The target is a nucleotidyltransferase from Deinococcus.

Target sequence: MTFPAQLPEAASAHPFPLVFATVSGAHLYGFPSPDSDWDLRGVHVLPLARVLGLDAGEETHSLTRDDGQVELDLVTHDVRKFTALLLKRNGYVLEQLLSPLVVQTTPAHAELVTLVPGTLTRHHAHHYLGFTRNQWALLEKEDKPRVKPLLYAFRTVLTGLHLLRTGEVEPNLEVLNAEARLPFLTDLIALKREGREGEPLPESPAVYRAEHLRLVRELEEAREASHLPNAVPEGVSRVVSDWVVRVRVAGGGTER

Starting binder: NKIKEIIDEFLETGEYDKLEFFSPETLKVFKENKDFFVKNPPQRRFVLKAIGLSDEEIEKVIKE

Predicted starting complex, target first:
Amino acid sequence: MTFPAQLPEAASAHPFPLVFATVSGAHLYGFPSPDSDWDLRGVHVLPLARVLGLDAGEETHSLTRDDGQVELDLVTHDVRKFTALLLKRNGYVLEQLLSPLVVQTTPAHAELVTLVPGTLTRHHAHHYLGFTRNQWALLEKEDKPRVKPLLYAFRTVLTGLHLLRTGEVEPNLEVLNAEARLPFLTDLIALKREGREGEPLPESPAVYRAEHLRLVRELEEAREASHLPNAVPEGVSRVVSDWVVRVRVAGGGTER
Amino acid sequence: NKIKEIIDEFLETGEYDKLEFFSPETLKVFKENKDFFVKNPPQRRFVLKAIGLSDEEIEKVIKE
């Protein structure tokens, strides 16, 4: 697991202490192109003054950098915002937290990961349904449809299906397709990997619509049939909240 | 299952002072949901490292 040096350098230069920094986006999803951005995601800890004082700061830190060799897109959330999103069934922060593409980590990161299964609910399906439908709508509105929105639509519905059926979080489309066995996805992943970020779709979106609708319907059914609970147990929510406090006090109590 | 055995031994013997951020309440949630980490390949490495295995030990266990 080798990252461009720009990733650990950006994590080390972060203005606030990091709980973790992991790679997301196409590199995580299994279809990076030669010109793909490196999406660096993570959690930082704002100092107490920025949370409790009158000088409240932004809870999200963003950095975009292109040095001609690597396009870096860094986004981190303060520990409170990140965990609030996690408990609100946000699939992106869930996938960022669990990403195996780790640039920087801490013991607090490992502890939060162990809490994740207690935060999973059948209503995570809403995240994946919403995003796959949005990506499909984008694809159908484009004058020149691209491969990327199609792959994102299938990735998200398949990630959601896998989660609701098994309880496992698998963001990689190639891994998901080993089970789903959709030959056109194998071909399109290869096309995306060899092409550019804007690679055109070789067929009309209509060719793939029936299969996408079938998977959307399956995800809706999987939500109803899932063994995942309807809500995060109150005890789990309290443990996550206490974790936020401990991390804040330990890492954010000292300003420098 | 070797990974399950390792997790069960950690939860049973509890060297919690090595993991200063793991609260007793977190360990309870972990214990109740340990099958997630047995089944989910992307997170196995993290959990094994968090409970104290070296990188060498982790590679042996994952490659079985």

Every structure and effect described here comes from computational prediction, not measurement.

## Positions 21 and 26

Q: What do F21→G in the binder's helix 2 and T26→K in helix 3 do?

A: They are predicted to impair binding. Neither this mutant nor the starting binder can be placed reliably on the target, so contacts offer no explanation. The start remains the working design.

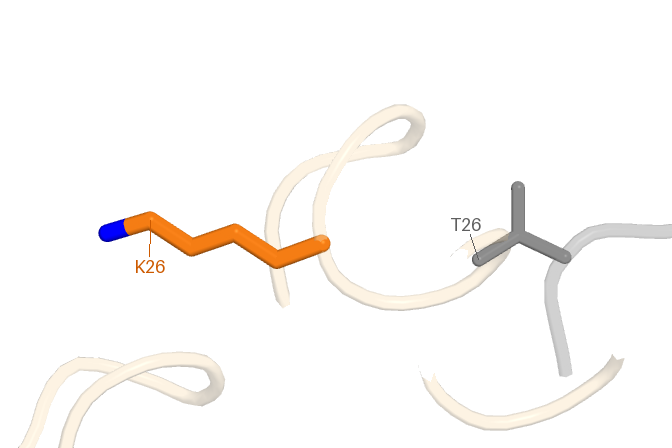
T26→K, with the old binder laid onto the new pose and no target residue near enough to draw; close-ups show old side chains gray, new ones orange and target residues blue. In every panel, a dashed line is a polar contact in that particular model; the text counts only contacts that most of the models share.

## Position 46

Q: How does F46→I in the binder's helix 4 fare?

A: It is predicted to improve binding and becomes the working design. The binder now takes a defined position, with I46 against target V102, H109 and A110. A compact, branched side chain may fit this patch better than an aromatic ring.

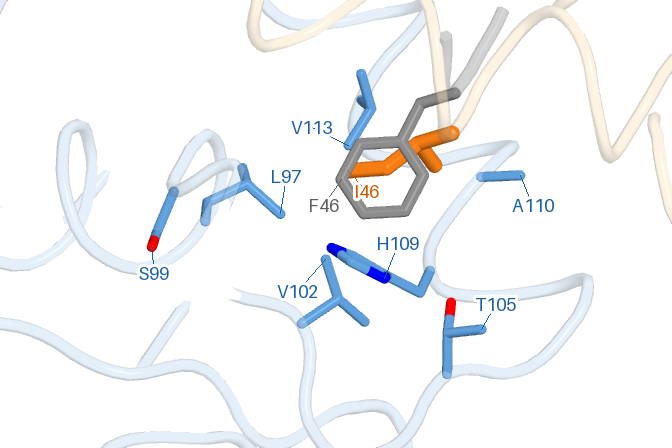
F46→I with target V102, H109, A110 and V113.

## Positions 30 and 33

Q: What follows from F30→T and N33→A in the binder's helix 3?

A: Predicted binding diminishes sharply. Binder F30 rested on target T114 and binder N33 on target P117, but the mutant has no dependable placement. Shrinking these side chains may remove needed packing, though their effects cannot be separated.

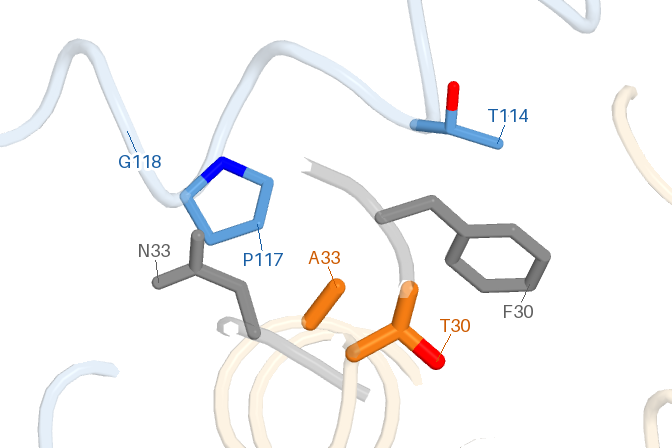
F30→T and N33→A, laid onto the earlier pose, with target T114, P117 and G118.

## Positions 22, 33 and 50

Q: What if the binder combines the loop change F22→Y with N33→A and, in helix 4, A50→N?

A: The combination is predicted to impair binding greatly. Previously, binder F22 lay against target A110, E111 and T114, binder N33 met target P117, and binder A50 grazed target A110. The mutant's placement is uncertain, and no single change can be blamed.

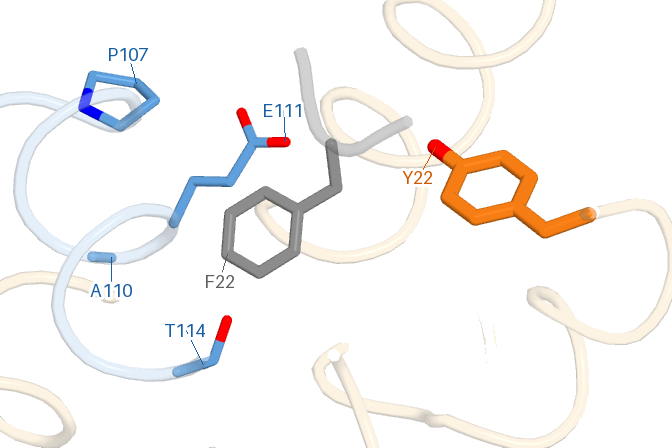
F22→Y, laid onto the earlier pose, with target A110, E111 and T114.

## Positions 16, 18 and 21

Q: What about Y16→S in a binder loop, with K18→A and F21→H in helix 2?

A: Together they are predicted to boost binding greatly, and all enter the working design. Binder F21 touched target P107, A108 and V247 and made a backbone hydrogen bond to target R246. The smaller, more polar histidine touches only target P107, while binder positions 16 and 18 have no lasting contact before or after. The contacts do not explain the gain.

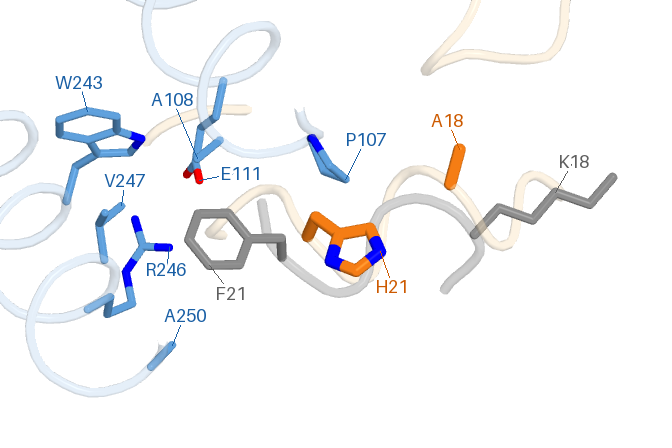
F21→H and K18→A with target P107, A108, R246 and V247.

## Positions 22, 26 and 40

Q: How does the binder respond to T26→S plus the loop changes F22→Y and N40→Q?

A: Predicted binding is severely impaired. Binder Y22 keeps the packing on target E111 and T114. Binder S26 retains the hydrogen bond to target E111 but loses target T114 and L115. Binder Q40 replaces a glancing contact with packing on target E168 and a hydrogen bond to target V169's backbone. An added bond evidently does not guarantee a gain.

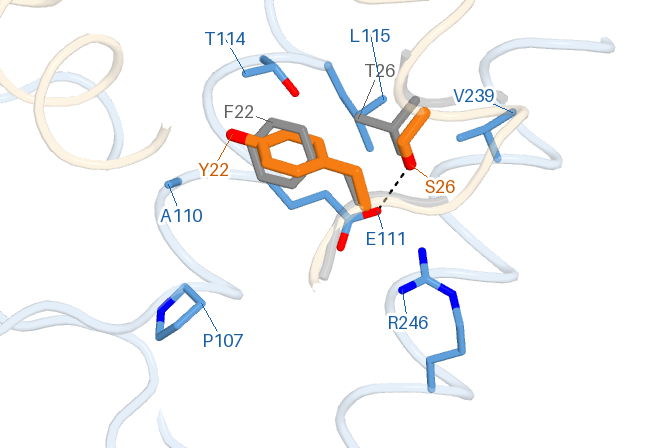
T26→S and F22→Y with target E111, T114 and L115.

## Positions 50 and 51

Q: What do A50→Q and I51→F do in the binder's helix 4?

A: They are predicted to diminish binding greatly. Binder A50 only brushed target A110, and binder I51 had no stable contact. With both enlarged, the binder has no reliable placement, perhaps because the bulk disturbs how this helix sits.

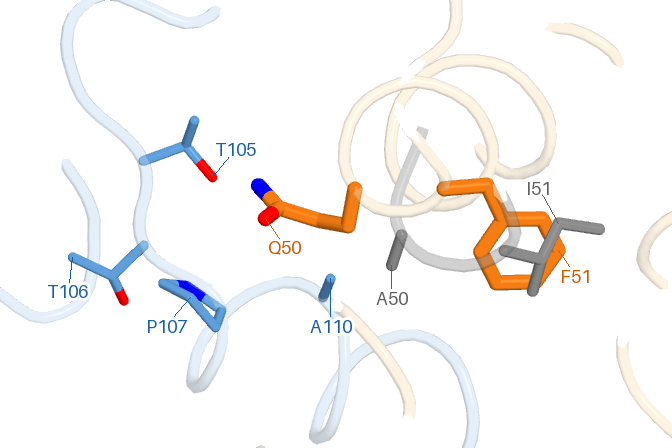
A50→Q and I51→F with target T106, P107 and A110.

## Positions 26 and 44

Q: What if T26→S is paired with R44→A in the binder's helix 4?

A: This pair is predicted to improve binding and is carried forward. Binder S26 again keeps its hydrogen bond to target E111 while giving up target T114 and L115. The salt bridge from binder R44 to target E168 disappears, and binder V47 gains packing on target T114. Helix 4 may settle more favorably, but neither change can be credited alone.

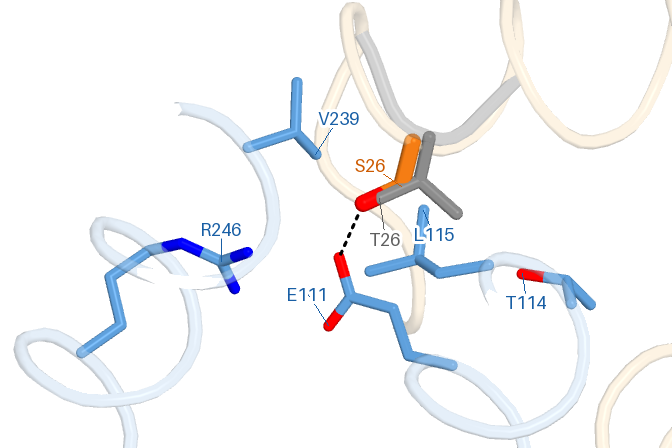
T26→S with target E111, T114 and L115.

## Position 36

Q: What does adding a hydroxyl through F36→Y do in the binder's helix 3?

A: It is predicted to boost binding and joins the working design. The ring stays on target P117 and E168, trading its packing on target L98, L120 and V169 for a hydrogen bond to the V169 backbone. Binder N40 also gains packing on target E168. Tyrosine plausibly suits this target loop by offering both a flat surface and a polar tip.

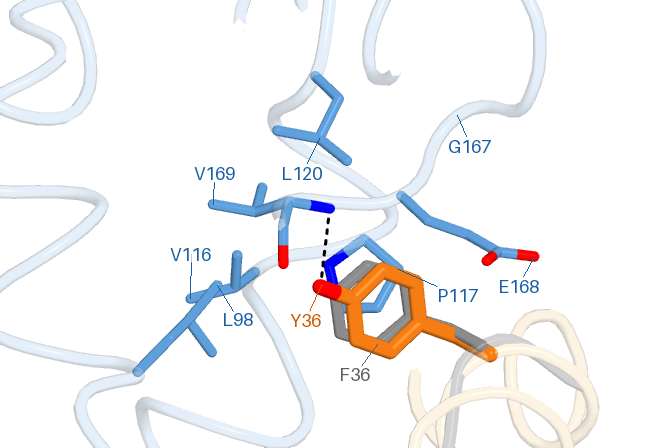
F36→Y with target P117, L120, E168 and V169.

## Position 29

Q: How does V29→I in the binder's helix 3 fare?

A: Predicted binding is essentially unchanged, so the working design keeps valine. Isoleucine still touches target L115 and also reaches target V236 and V239, but the extra hydrophobic contact brings no clear benefit.

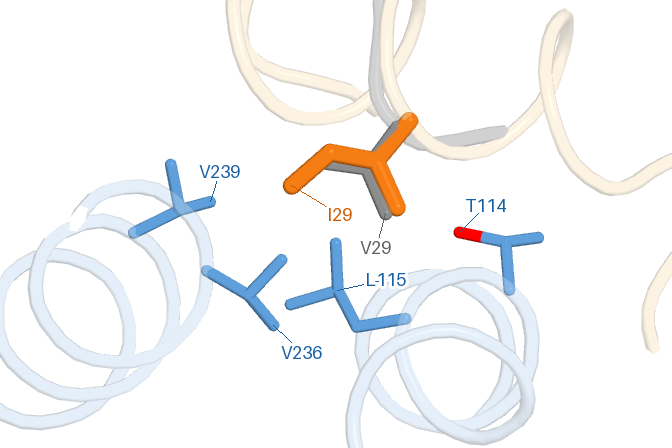
V29→I with target L115, V236 and V239.

## Positions 36 and 43

Q: What happens with Y36→F plus Q43→K in the binder's helix 4?

A: The pair is predicted to impair binding strongly. Binder F36 cannot make tyrosine's hydrogen bond, though binder K43 preserves glutamine's packing on target L98 and bond to target V169's backbone. Binder K39 and N40 lose target E168, and binder P42 loses target P100. The missing hydroxyl probably contributes, given the earlier F36→Y result, and the new charge may too.

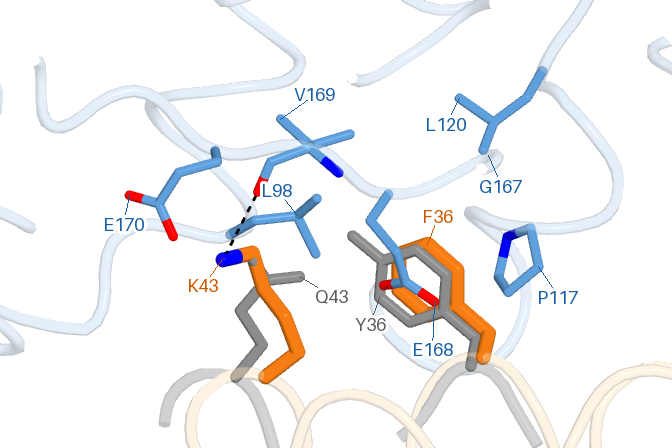
Y36→F and Q43→K with target L98, P117, E168 and V169.

## Position 51

Q: What does the binder change I51→F do alone?

A: It is predicted to diminish binding sharply. Neither side chain contacts the target consistently, and binder F22 even gains packing on target A110 and T114. The cost may therefore lie in the binder's own packing.

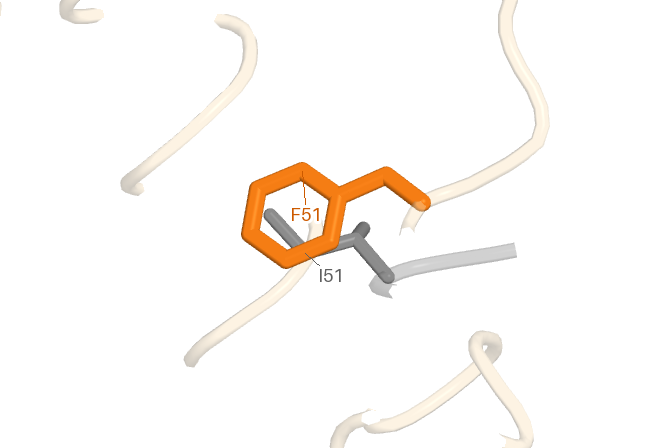
I51→F, with no target residue near enough to draw.

## Positions 21 and 38

Q: What about H21→F with V38→A in the binder's helix 3?

A: Predicted binding diminishes. Binder F21 extends beyond target P107 to target A108 and E111 and restores the backbone hydrogen bond to target R246. Binder position 38 has no persistent contact either way. The broader contact does not explain the loss, and either change could be responsible.

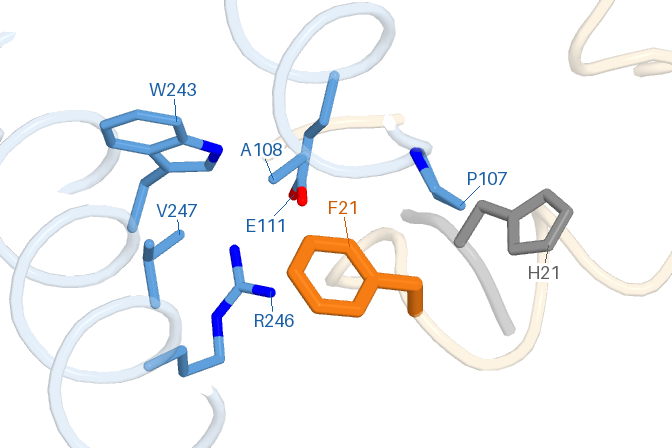
H21→F with target P107, A108, E111 and R246.

## Positions 21, 32 and 50

Q: How does the binder fare with H21→F, A50→Q and, in helix 3, E32→L?

A: These are predicted to impair binding severely. Binder H21 had touched target P107, binder A50 skimmed target A110, and binder E32 had no regular target partner. The mutant lacks a trustworthy placement, leaving the cause unresolved.

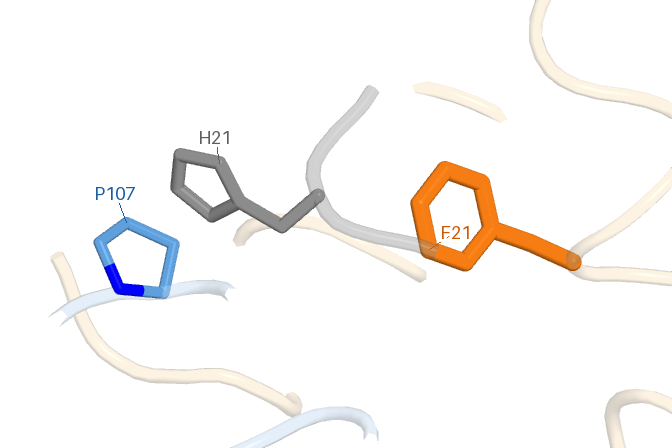
H21→F, laid onto the earlier pose, with target P107.

## Position 23, leucine

Q: What does S23→L do in the loop before the binder's helix 3?

A: It is predicted to diminish binding greatly. The backbone hydrogen bond to target E111 survives, and leucine adds packing on target D242, W243 and R246. Nearby contacts shift, with binder H21 leaving target P107 for a backbone bond to target R246. A larger side chain may push this loop out of its preferred position.

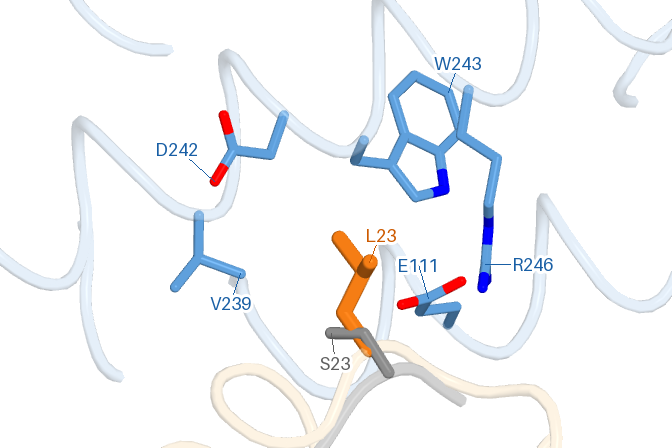
S23→L with target E111, D242, W243 and R246.

## Positions 38 and 50

Q: What if the binder carries V38→A and A50→Q together?

A: Predicted binding is greatly impaired. Binder Q50 presses on target T106, P107 and A110, where alanine hardly reached A110. Binder position 38 still has no lasting contact, and binder Y36 loses target E168. Glutamine may crowd the interface, consistent with every mutant enlarging position 50, although none changes it alone.

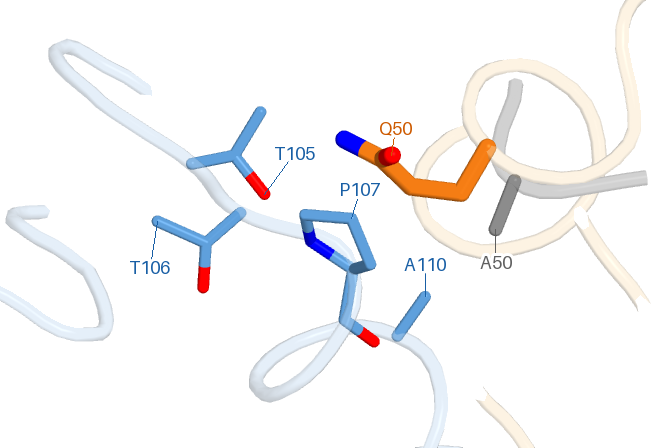
A50→Q with target T106, P107 and A110.

## Position 23, asparagine

Q: How does the binder loop respond to S23→N?

A: The change is predicted to impair binding, though less than leucine. Asparagine keeps the backbone bond to target E111 and touches target R246, while binder R45 gains a hydrogen bond to target P100's backbone. Both replacements are larger than serine, suggesting limited room here.

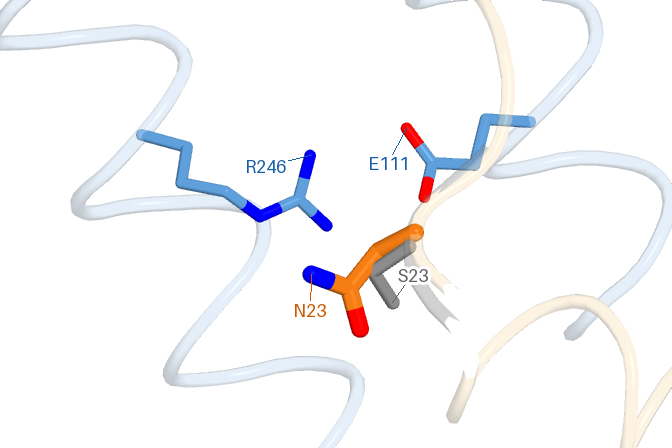
S23→N with target E111 and R246.

## The resulting design

The best design carries Y16→S, K18→A, F21→H, T26→S, F36→Y, R44→A and F46→I, which together are predicted to improve binding greatly over the start.

Final binder: NKIKEIIDEFLETGESDALEHFSPESLKVFKENKDYFVKNPPQARIVLKAIGLSDEEIEKVIKE

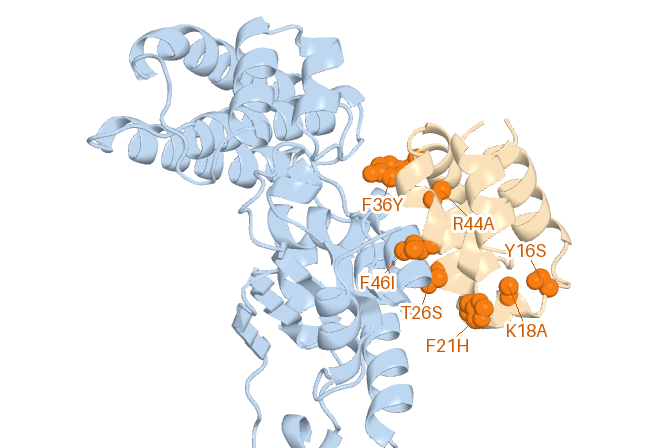
The whole final complex, with the target pale blue, the binder pale orange and side chains that differ from the start as orange spheres.

## What this target wants

The predictions favor a hydrophobic center, with binder F30, F37 and V47 around target V113 and T114, and branched I46 against target V102, H109, A110 and V113. Hydrogen bonds flank it. On one side, binder Y36 and Q43 reach the backbone of target V169, with tyrosine preferred over phenylalanine at 36. On the other, binder S26 and the S23 backbone engage target E111, beside binder F22 and H21.

The predictions disfavor enlarging binder S23 or putting phenylalanine at binder position 46 or 51. Less certainly, because the changes came in groups, they favor keeping binder A50 small and retaining binder F22, F30 and N33. Added contact alone is a poor guide to predicted binding.